# Mutational analysis of a minibinder against a putative PadR-family regulator

The target was a putative transcriptional regulator of the PadR family, possibly a single domain of it. The binding site spanned a helical surface and the strands beside it. All structures were predicted, and every effect on binding is a computed judgement of the modelled interface, not a measurement.

Target sequence: MGMNDRGESLSPAGALPLLILRVLQSESLHGYAIAQRIHLLSREVLAVEEGLLYPTLQKMLRKGWVEAEWGISETNRKVRFYRLTRPGRAHLDQELASYGRITKAIQEVLRTA

Starting binder (66 residues): MSEKEVIEIVKKFLESIKRNGDDGLTAEELFDLAIDYVNSVFDNDASDEELKEIVESELIKFLEEQ

The predicted pose of the binder on its target:
Amino acid sequence: MGMNDRGESLSPAGALPLLILRVLQSESLHGYAIAQRIHLLSREVLAVEEGLLYPTLQKMLRKGWVEAEWGISETNRKVRFYRLTRPGRAHLDQELASYGRITKAIQEVLRTA
Amino acid sequence: MSEKEVIEIVKKFLESIKRNGDDGLTAEELFDLAIDYVNSVFDNDASDEELKEIVESELIKFLEEQ
Repeated sequence: MGMNDRGESLSPAGALPLLILRVLQSESLHGYAIAQRIHLLSREVLAVEEGLLYPTLQKMLRKGWVEAEWGISETNRKVRFYRLTRPGRAHLDQELASYGRITKAIQEVLRTA
Repeated sequence: MSEKEVIEIVKKFLESIKRNGDDGLTAEELFDLAIDYVNSVFDNDASDEELKEIVESELIKFLEEQ
């Protein structure tokens, strides 16, 4: 089963890598800022625990979808900034296309049923 | 922010890792993530060495409990 399998890939935990890649499209962010961005953009529906967020980021580092660099936060502390890689961007584009197709299909069933 | 508060934040982070299931993170990976997390969530006065010592101590306890 891959990210192209429909319903199961759309669980909240399964969607986290997609959301991370999406918020990193425009800028590099440190981990806590990524969680804050997801929370804000979801209108406070998605609150990602640090214990899910950070291991997910580490797995994405291992996969080469993101890379990290130590930098200085807005509070002048040394934190890891994450940025999208070329492979990560390719994965994001593929998953966005698949997700959109599946979501529209589900919405059509729910709307017309 | 006091040393006591930093210790509690590290403990909270490691407990959150345990609660959410570990995907085979190495001790080195957990150490870096904990440093990153503590520095991300609080403006603290701990020196880099103080933070490393606290995280190392709490991580050793955490790993021994596994």

The binder's first helix lay against target Glu49 to Pro55, while its second ran from target Gln58 past Trp70 to Arg77. Mutations always refer to the binder. Each variant was made from and compared with the running best, initially the starting design.

## S16D, L25V, D36S, A46L

With S16D, L25V, D36S and A46L, the modelled interface deteriorated. Asp16 lacked the serine's hydrogen bond to the target Gly51 backbone, and the shorter Val25 withdrew from target Pro55 and Gln58. Polar links to target Glu49 also disappeared. Ser36 kept the aspartate's contacts in helix 2, suggesting that the cost lay around helix 1 and the following loop.

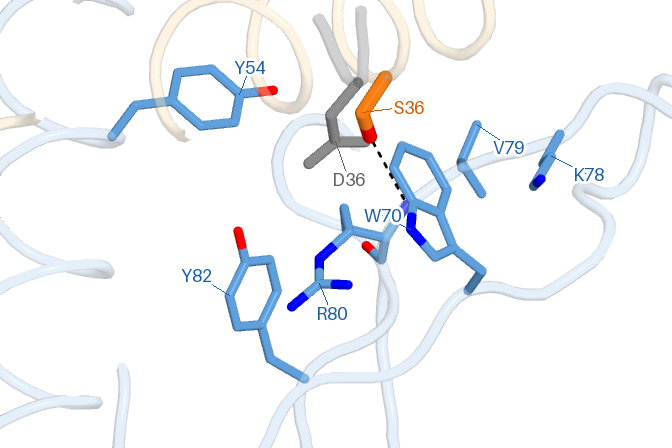
D36S near target Trp70, Val79 and Arg80, with the old side chain gray, the new one orange and target residues blue. Only one of the repeated predictions is pictured each time, with dashes for its possible hydrogen bonds; a bond that most other predictions lack is treated as absent in the text.

## L33M, D36Y, A46V, L51G

The combination L33M, D36Y, A46V and L51G was strongly disfavored by the calculation. No reliable binding arrangement emerged. Tyrosine may have crowded target Trp70 and Arg80, or glycine may have destabilized binder helix 3.

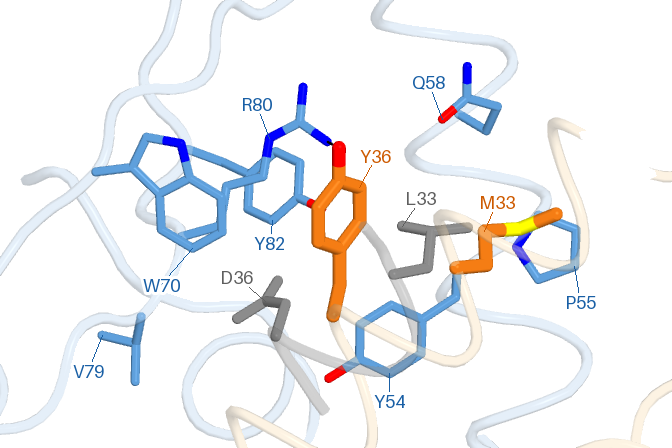
D36Y and L33M near target Tyr54, Trp70 and Arg80.

## M1S, K4E, E29D, L33F

The variant carrying M1S, K4E, E29D and L33F outperformed the start in silico and became the running best. In helix 2, the larger Phe33 touched target Gln58 as well as Tyr54, and binder Ser40 gained a hydrogen bond to target His30. The shorter Asp29 gave up a hydrogen bond to target Gln58 and a salt bridge to Arg62. Positions 1 and 4 had no lasting target contact. Broader packing may have helped, but no mutation was isolated.

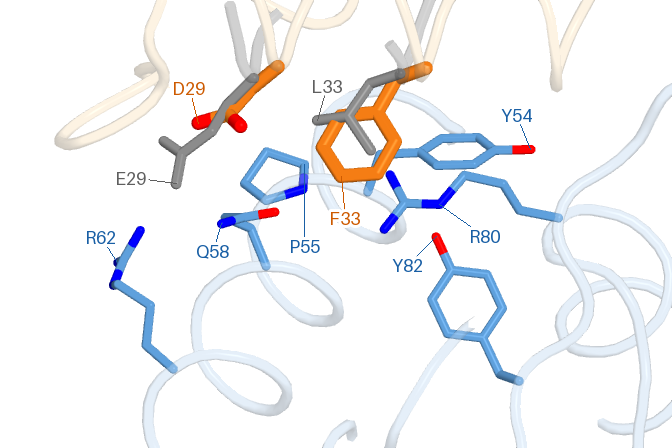
L33F and E29D beside target Tyr54, Gln58 and Arg62.

## D22G, D29E, F33L, A46L

Together, D22G, D29E, F33L and A46L left the modelled interface essentially unchanged, and the running best stood. Glu29 recovered its polar links to target Gln58 and Arg62, while Leu33 touched only Tyr54. Loop positions 22 and 46 showed no change in contacts. The Glu29/Leu33 and Asp29/Phe33 pairs may therefore be comparable solutions.

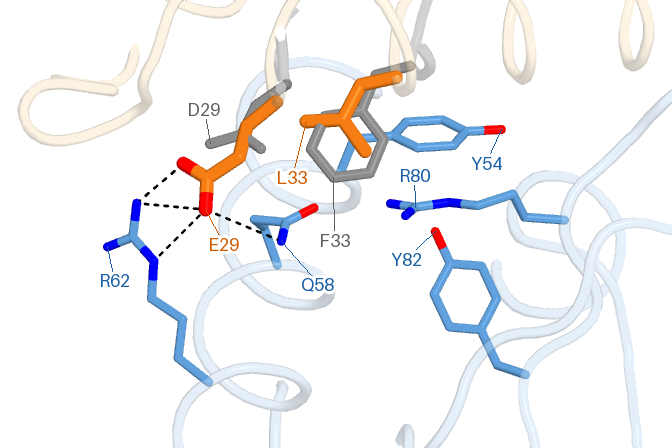
F33L and D29E beside target Tyr54, Gln58 and Arg62.

## N20T, L25E, D29E, F33Y

The set N20T, L25E, D29E and F33Y was computed to be unfavorable. Thr20, in helix 1, hydrogen-bonded to the target Gly51 backbone instead of Glu49. Glu25 brought a charge against the nonpolar target Pro55, and both it and Tyr33 lost Gln58. These changes apparently outweighed the salt bridge from Glu29 to target Arg62.

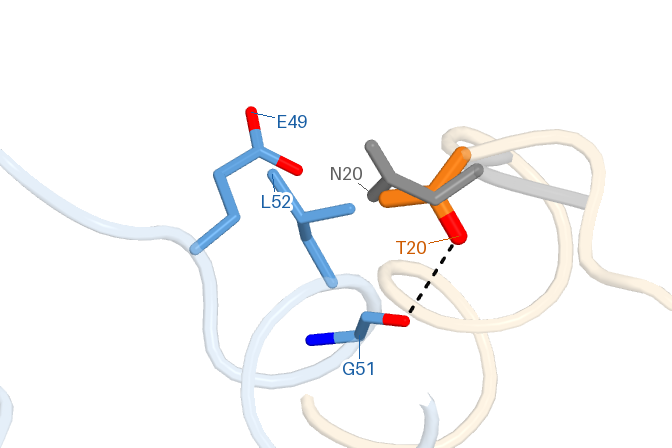
N20T near target Glu49, Gly51 and Leu52.

## I17A, S47T

The modelled interface deteriorated sharply with I17A and S47T. Alanine scarcely reached target Gly51 and Pro55, which isoleucine had covered, and nearby binder Ser16 and Asn20 lost hydrogen bonds, although other contacts formed. Loop position 47 stayed clear of the target, making lost hydrophobic bulk in helix 1 the likelier cause.

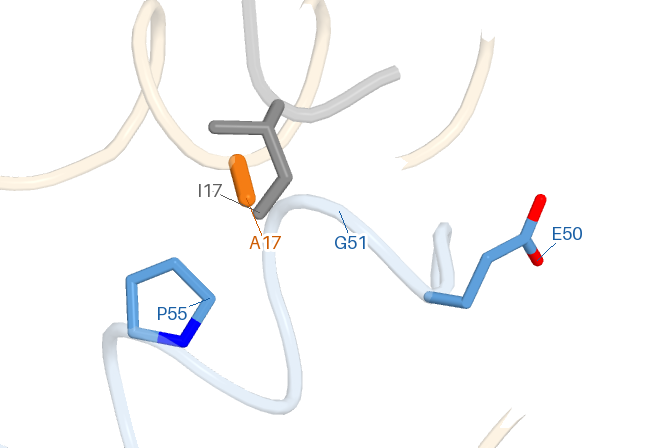
I17A facing target Gly51 and Pro55.

## D29N, N39T

The D29N and N39T variant underperformed by a wide margin in silico. Asn29 only grazed target Gln58. Thr39, late in helix 2, kept the hydrogen bond to the target Lys78 backbone but lost the one to Arg77, and binder Asp36 left target Trp70. With Arg77 also gaining a salt bridge, the contacts did not readily explain so large a decline.

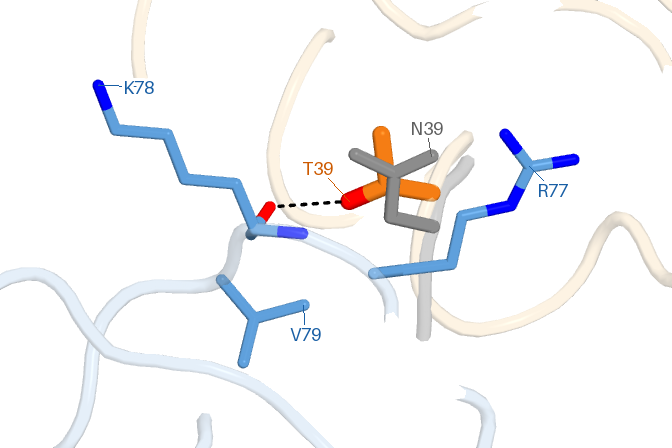
N39T beside target Arg77 and Lys78.

## I17Y, N20H, D36F, A46W

The calculation strongly disfavored I17Y, N20H, D36F and A46W. The binder shifted on the target. Tyr17 lost target Gly51, and Phe36 lost the hydrogen bond to the Arg80 backbone, whereas His20 and Trp46 kept their bonds to target Glu49 and Arg77, respectively. The added rings were probably too bulky in combination.

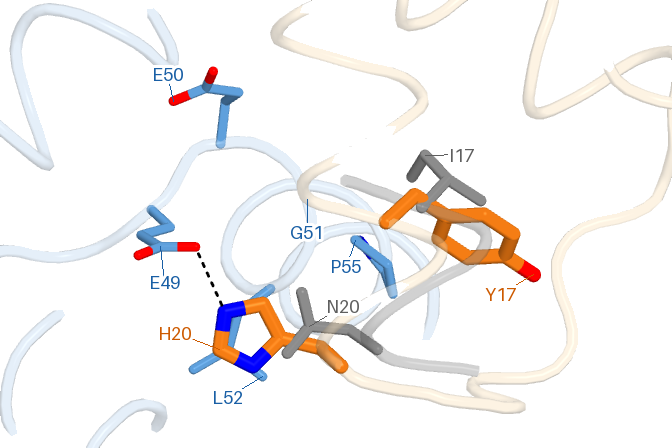
N20H and I17Y near target Glu49, Gly51 and Pro55.

## S16A, D29A, S40D, A46L

Introducing S16A, D29A, S40D and A46L was computed to be highly unfavorable. Lacking a hydroxyl, Ala16 no longer bonded to the target Gly51 backbone, and Ala29 largely left Gln58. Leu46 kept its backbone bond. Asp40, in helix 2, added contacts with target His30 and Tyr32, but partly burying its charge may have been costly.

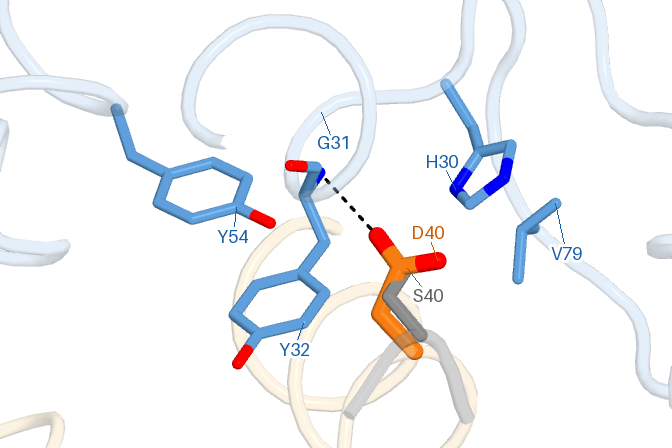
S40D beside target His30 and Tyr32.

## F13I, I17T, V41A, A46G

With F13I, I17T, V41A and A46G, the binder underperformed in silico. Ile13, Ala41 and Gly46 kept their partners, but the smaller, polar Thr17 lost target Gly51. Binder Ser16 and Arg19 also lost their links to target Glu49, Glu50 and Gly51, suggesting that reduced bulk had reseated helix 1.

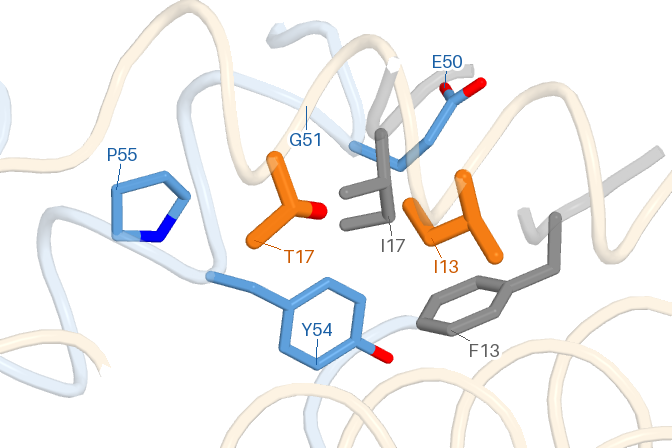
I17T and F13I near target Glu50, Gly51, Tyr54 and Pro55.

## F13A, I17V, D32A, D36E

The mutations F13A, I17V, D32A and D36E made the modelled interface deteriorate markedly. Ala13 lost target Tyr54 and Ala32 retreated from Trp70, while Val17 kept its contacts. The longer Glu36 traded a backbone hydrogen bond for a salt bridge to target Arg80 and a hydrogen bond to Tyr82. These apparently could not replace the lost packing.

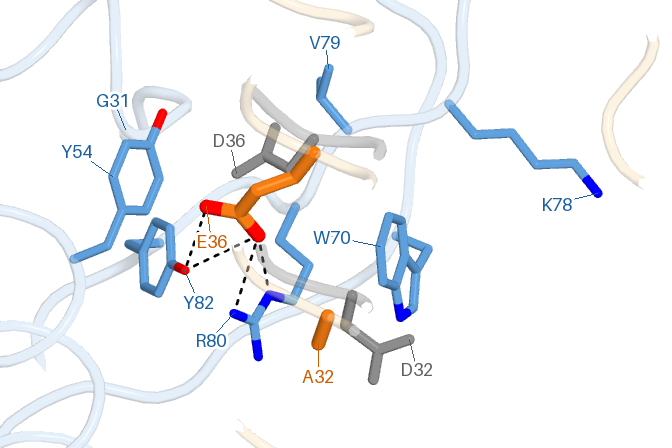
D36E and D32A near target Trp70, Arg80 and Tyr82.

## D36S, D43T

The pair D36S and D43T was favored by the calculation and became the running best. Ser36 held target Trp70 and the Arg80 backbone with a smaller, neutral side chain, while loop residue Thr43 lost a marginal contact with target Thr75. Binder Asp23 gained a salt bridge to target Lys59, though Asn39 lost its hydrogen bond to Arg77. Serine may have been cheaper to bury than aspartate, a benefit that accompanying mutations could have masked earlier.

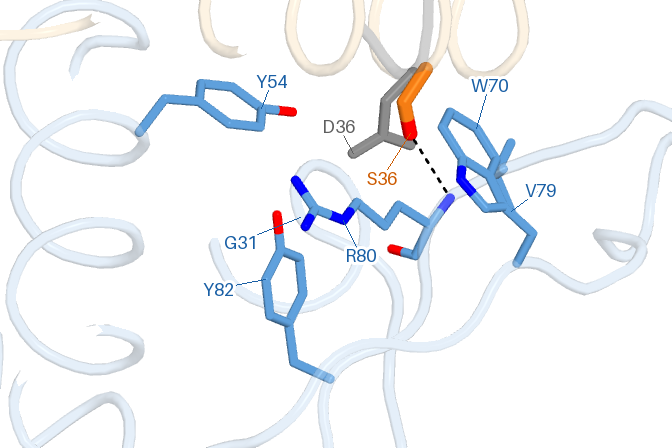
D36S beside target Trp70, Val79 and Arg80.

## N20H, I35V, N39R, N44G

The modelled interface improved with N20H, I35V, N39R and N44G, which were carried into the running best. His20, Val35 and Gly44 preserved their predecessors' contacts. The long Arg39 lay along target Lys78 as well as Arg77, and binder Asp48 in helix 3 engaged both. Fuller coverage of this strand plausibly contributed.

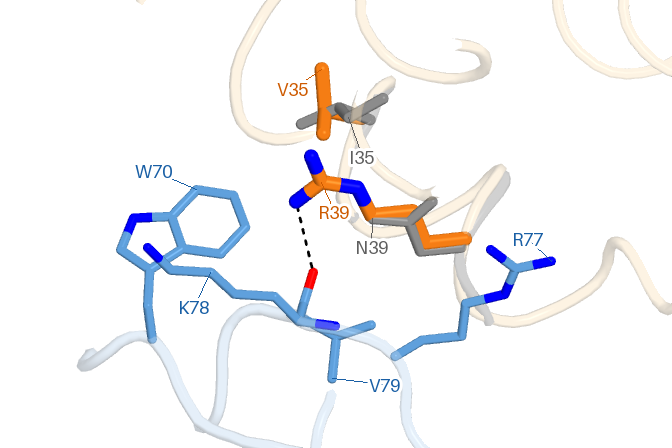
N39R and I35V near target Trp70, Arg77 and Lys78.

## I17Y, D22F, L25W, Y37R

The variant with I17Y, D22F, L25W and Y37R was strongly disfavored by the calculation. Its placement on the target was too uncertain to assign contacts. Three aromatic rings may have overfilled the region around target Pro55, and arginine removed the helix 2 tyrosine that had rested against target Glu50 and Tyr54.

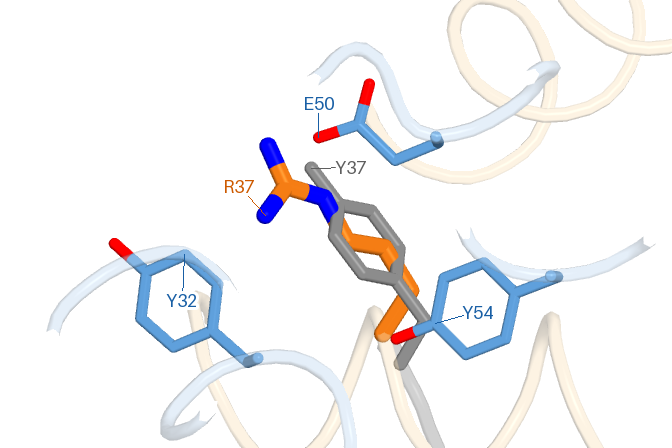
Y37R laid onto the earlier design's pose, near target Tyr32, Glu50 and Tyr54.

## D22N, R39K

Combining D22N and R39K was computed to be unfavorable. Asn22 lost a faint contact with target Pro55. Lys39 kept the positive charge and the bond to the target Lys78 backbone, but its packing moved from Lys78 to Val79. Binder Ile17, Asp29 and Asp32 also lost contacts, hinting that charge alone did not preserve the fit.

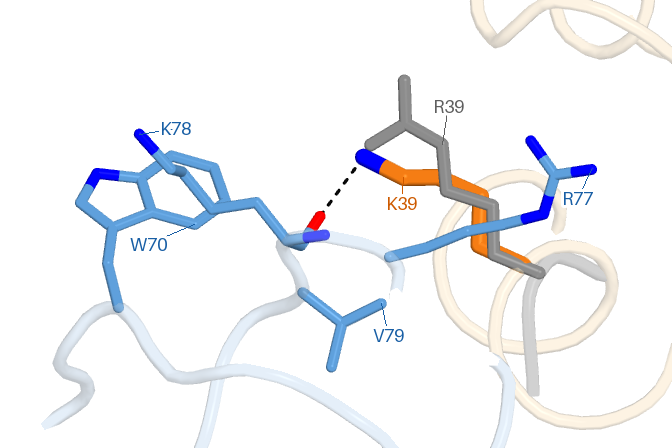
R39K near target Arg77, Lys78 and Val79.

## H20K, S36F

With H20K and S36F, the binder underperformed severely in silico. No dependable complex was predicted. Lysine could in principle have paired with target Glu49, so crowding by phenylalanine at the target strand seemed the likelier cause, consistent with earlier aromatics at position 36.

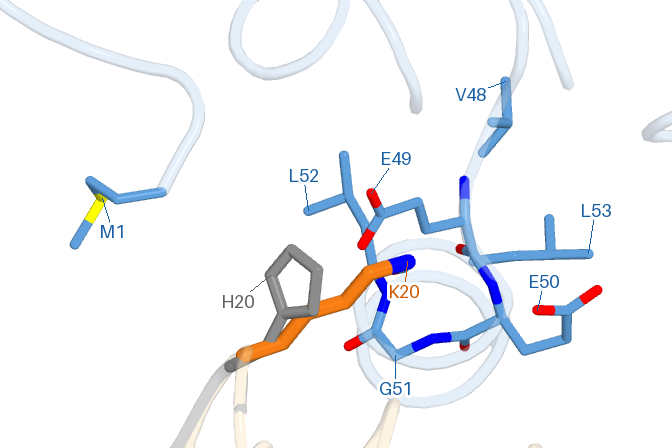
H20K laid onto the earlier design's pose, near target Glu49, Gly51 and Leu52.

## Overall best design

The best design carried M1S, K4E, N20H, E29D, L33F, I35V, D36S, N39R, D43T and N44G. It far outperformed the start in silico, and its interface was predicted with confidence.

Final sequence: SSEEEVIEIVKKFLESIKRHGDDGLTAEDLFDFAVSYVRSVFTGDASDEELKEIVESELIKFLEEQ

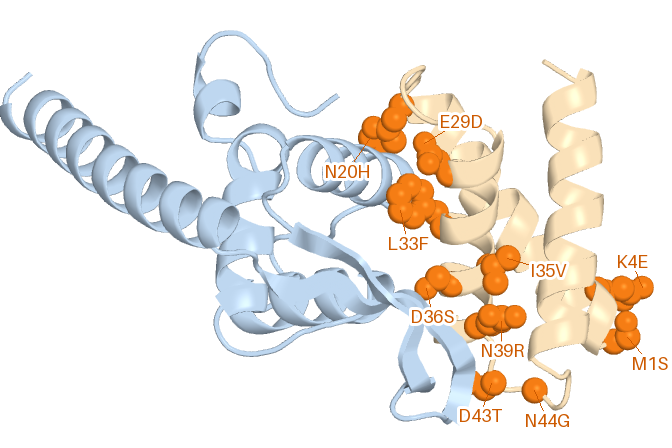
The final complex, with the target pale blue, the binder pale orange and side chains that differ from the start as orange spheres.

## What the target favors

The predictions favored hydrophobic cover over target Gly51, Tyr54 and Pro55, supplied by binder Phe13, Ile17, Leu25, Tyr37 and either Phe33 or Leu33. Alongside it, they favored hydrogen-bond donors: Ser16 for the target Gly51 backbone, and His20 or Asn20 for Glu49. At the target strands, they favored a small, neutral Ser36 by Trp70 and Arg80, and a long Arg39 along Arg77 and Lys78. Binder positions 44 and 46 held Arg77 through the backbone.

Variants with aromatics at 17 or 36, smaller residues at 13 or 17, or no acidic residue at 29 were disfavored, and extra salt bridges did not rescue lost packing. Because every variant combined mutations, these single-position preferences remain inferences.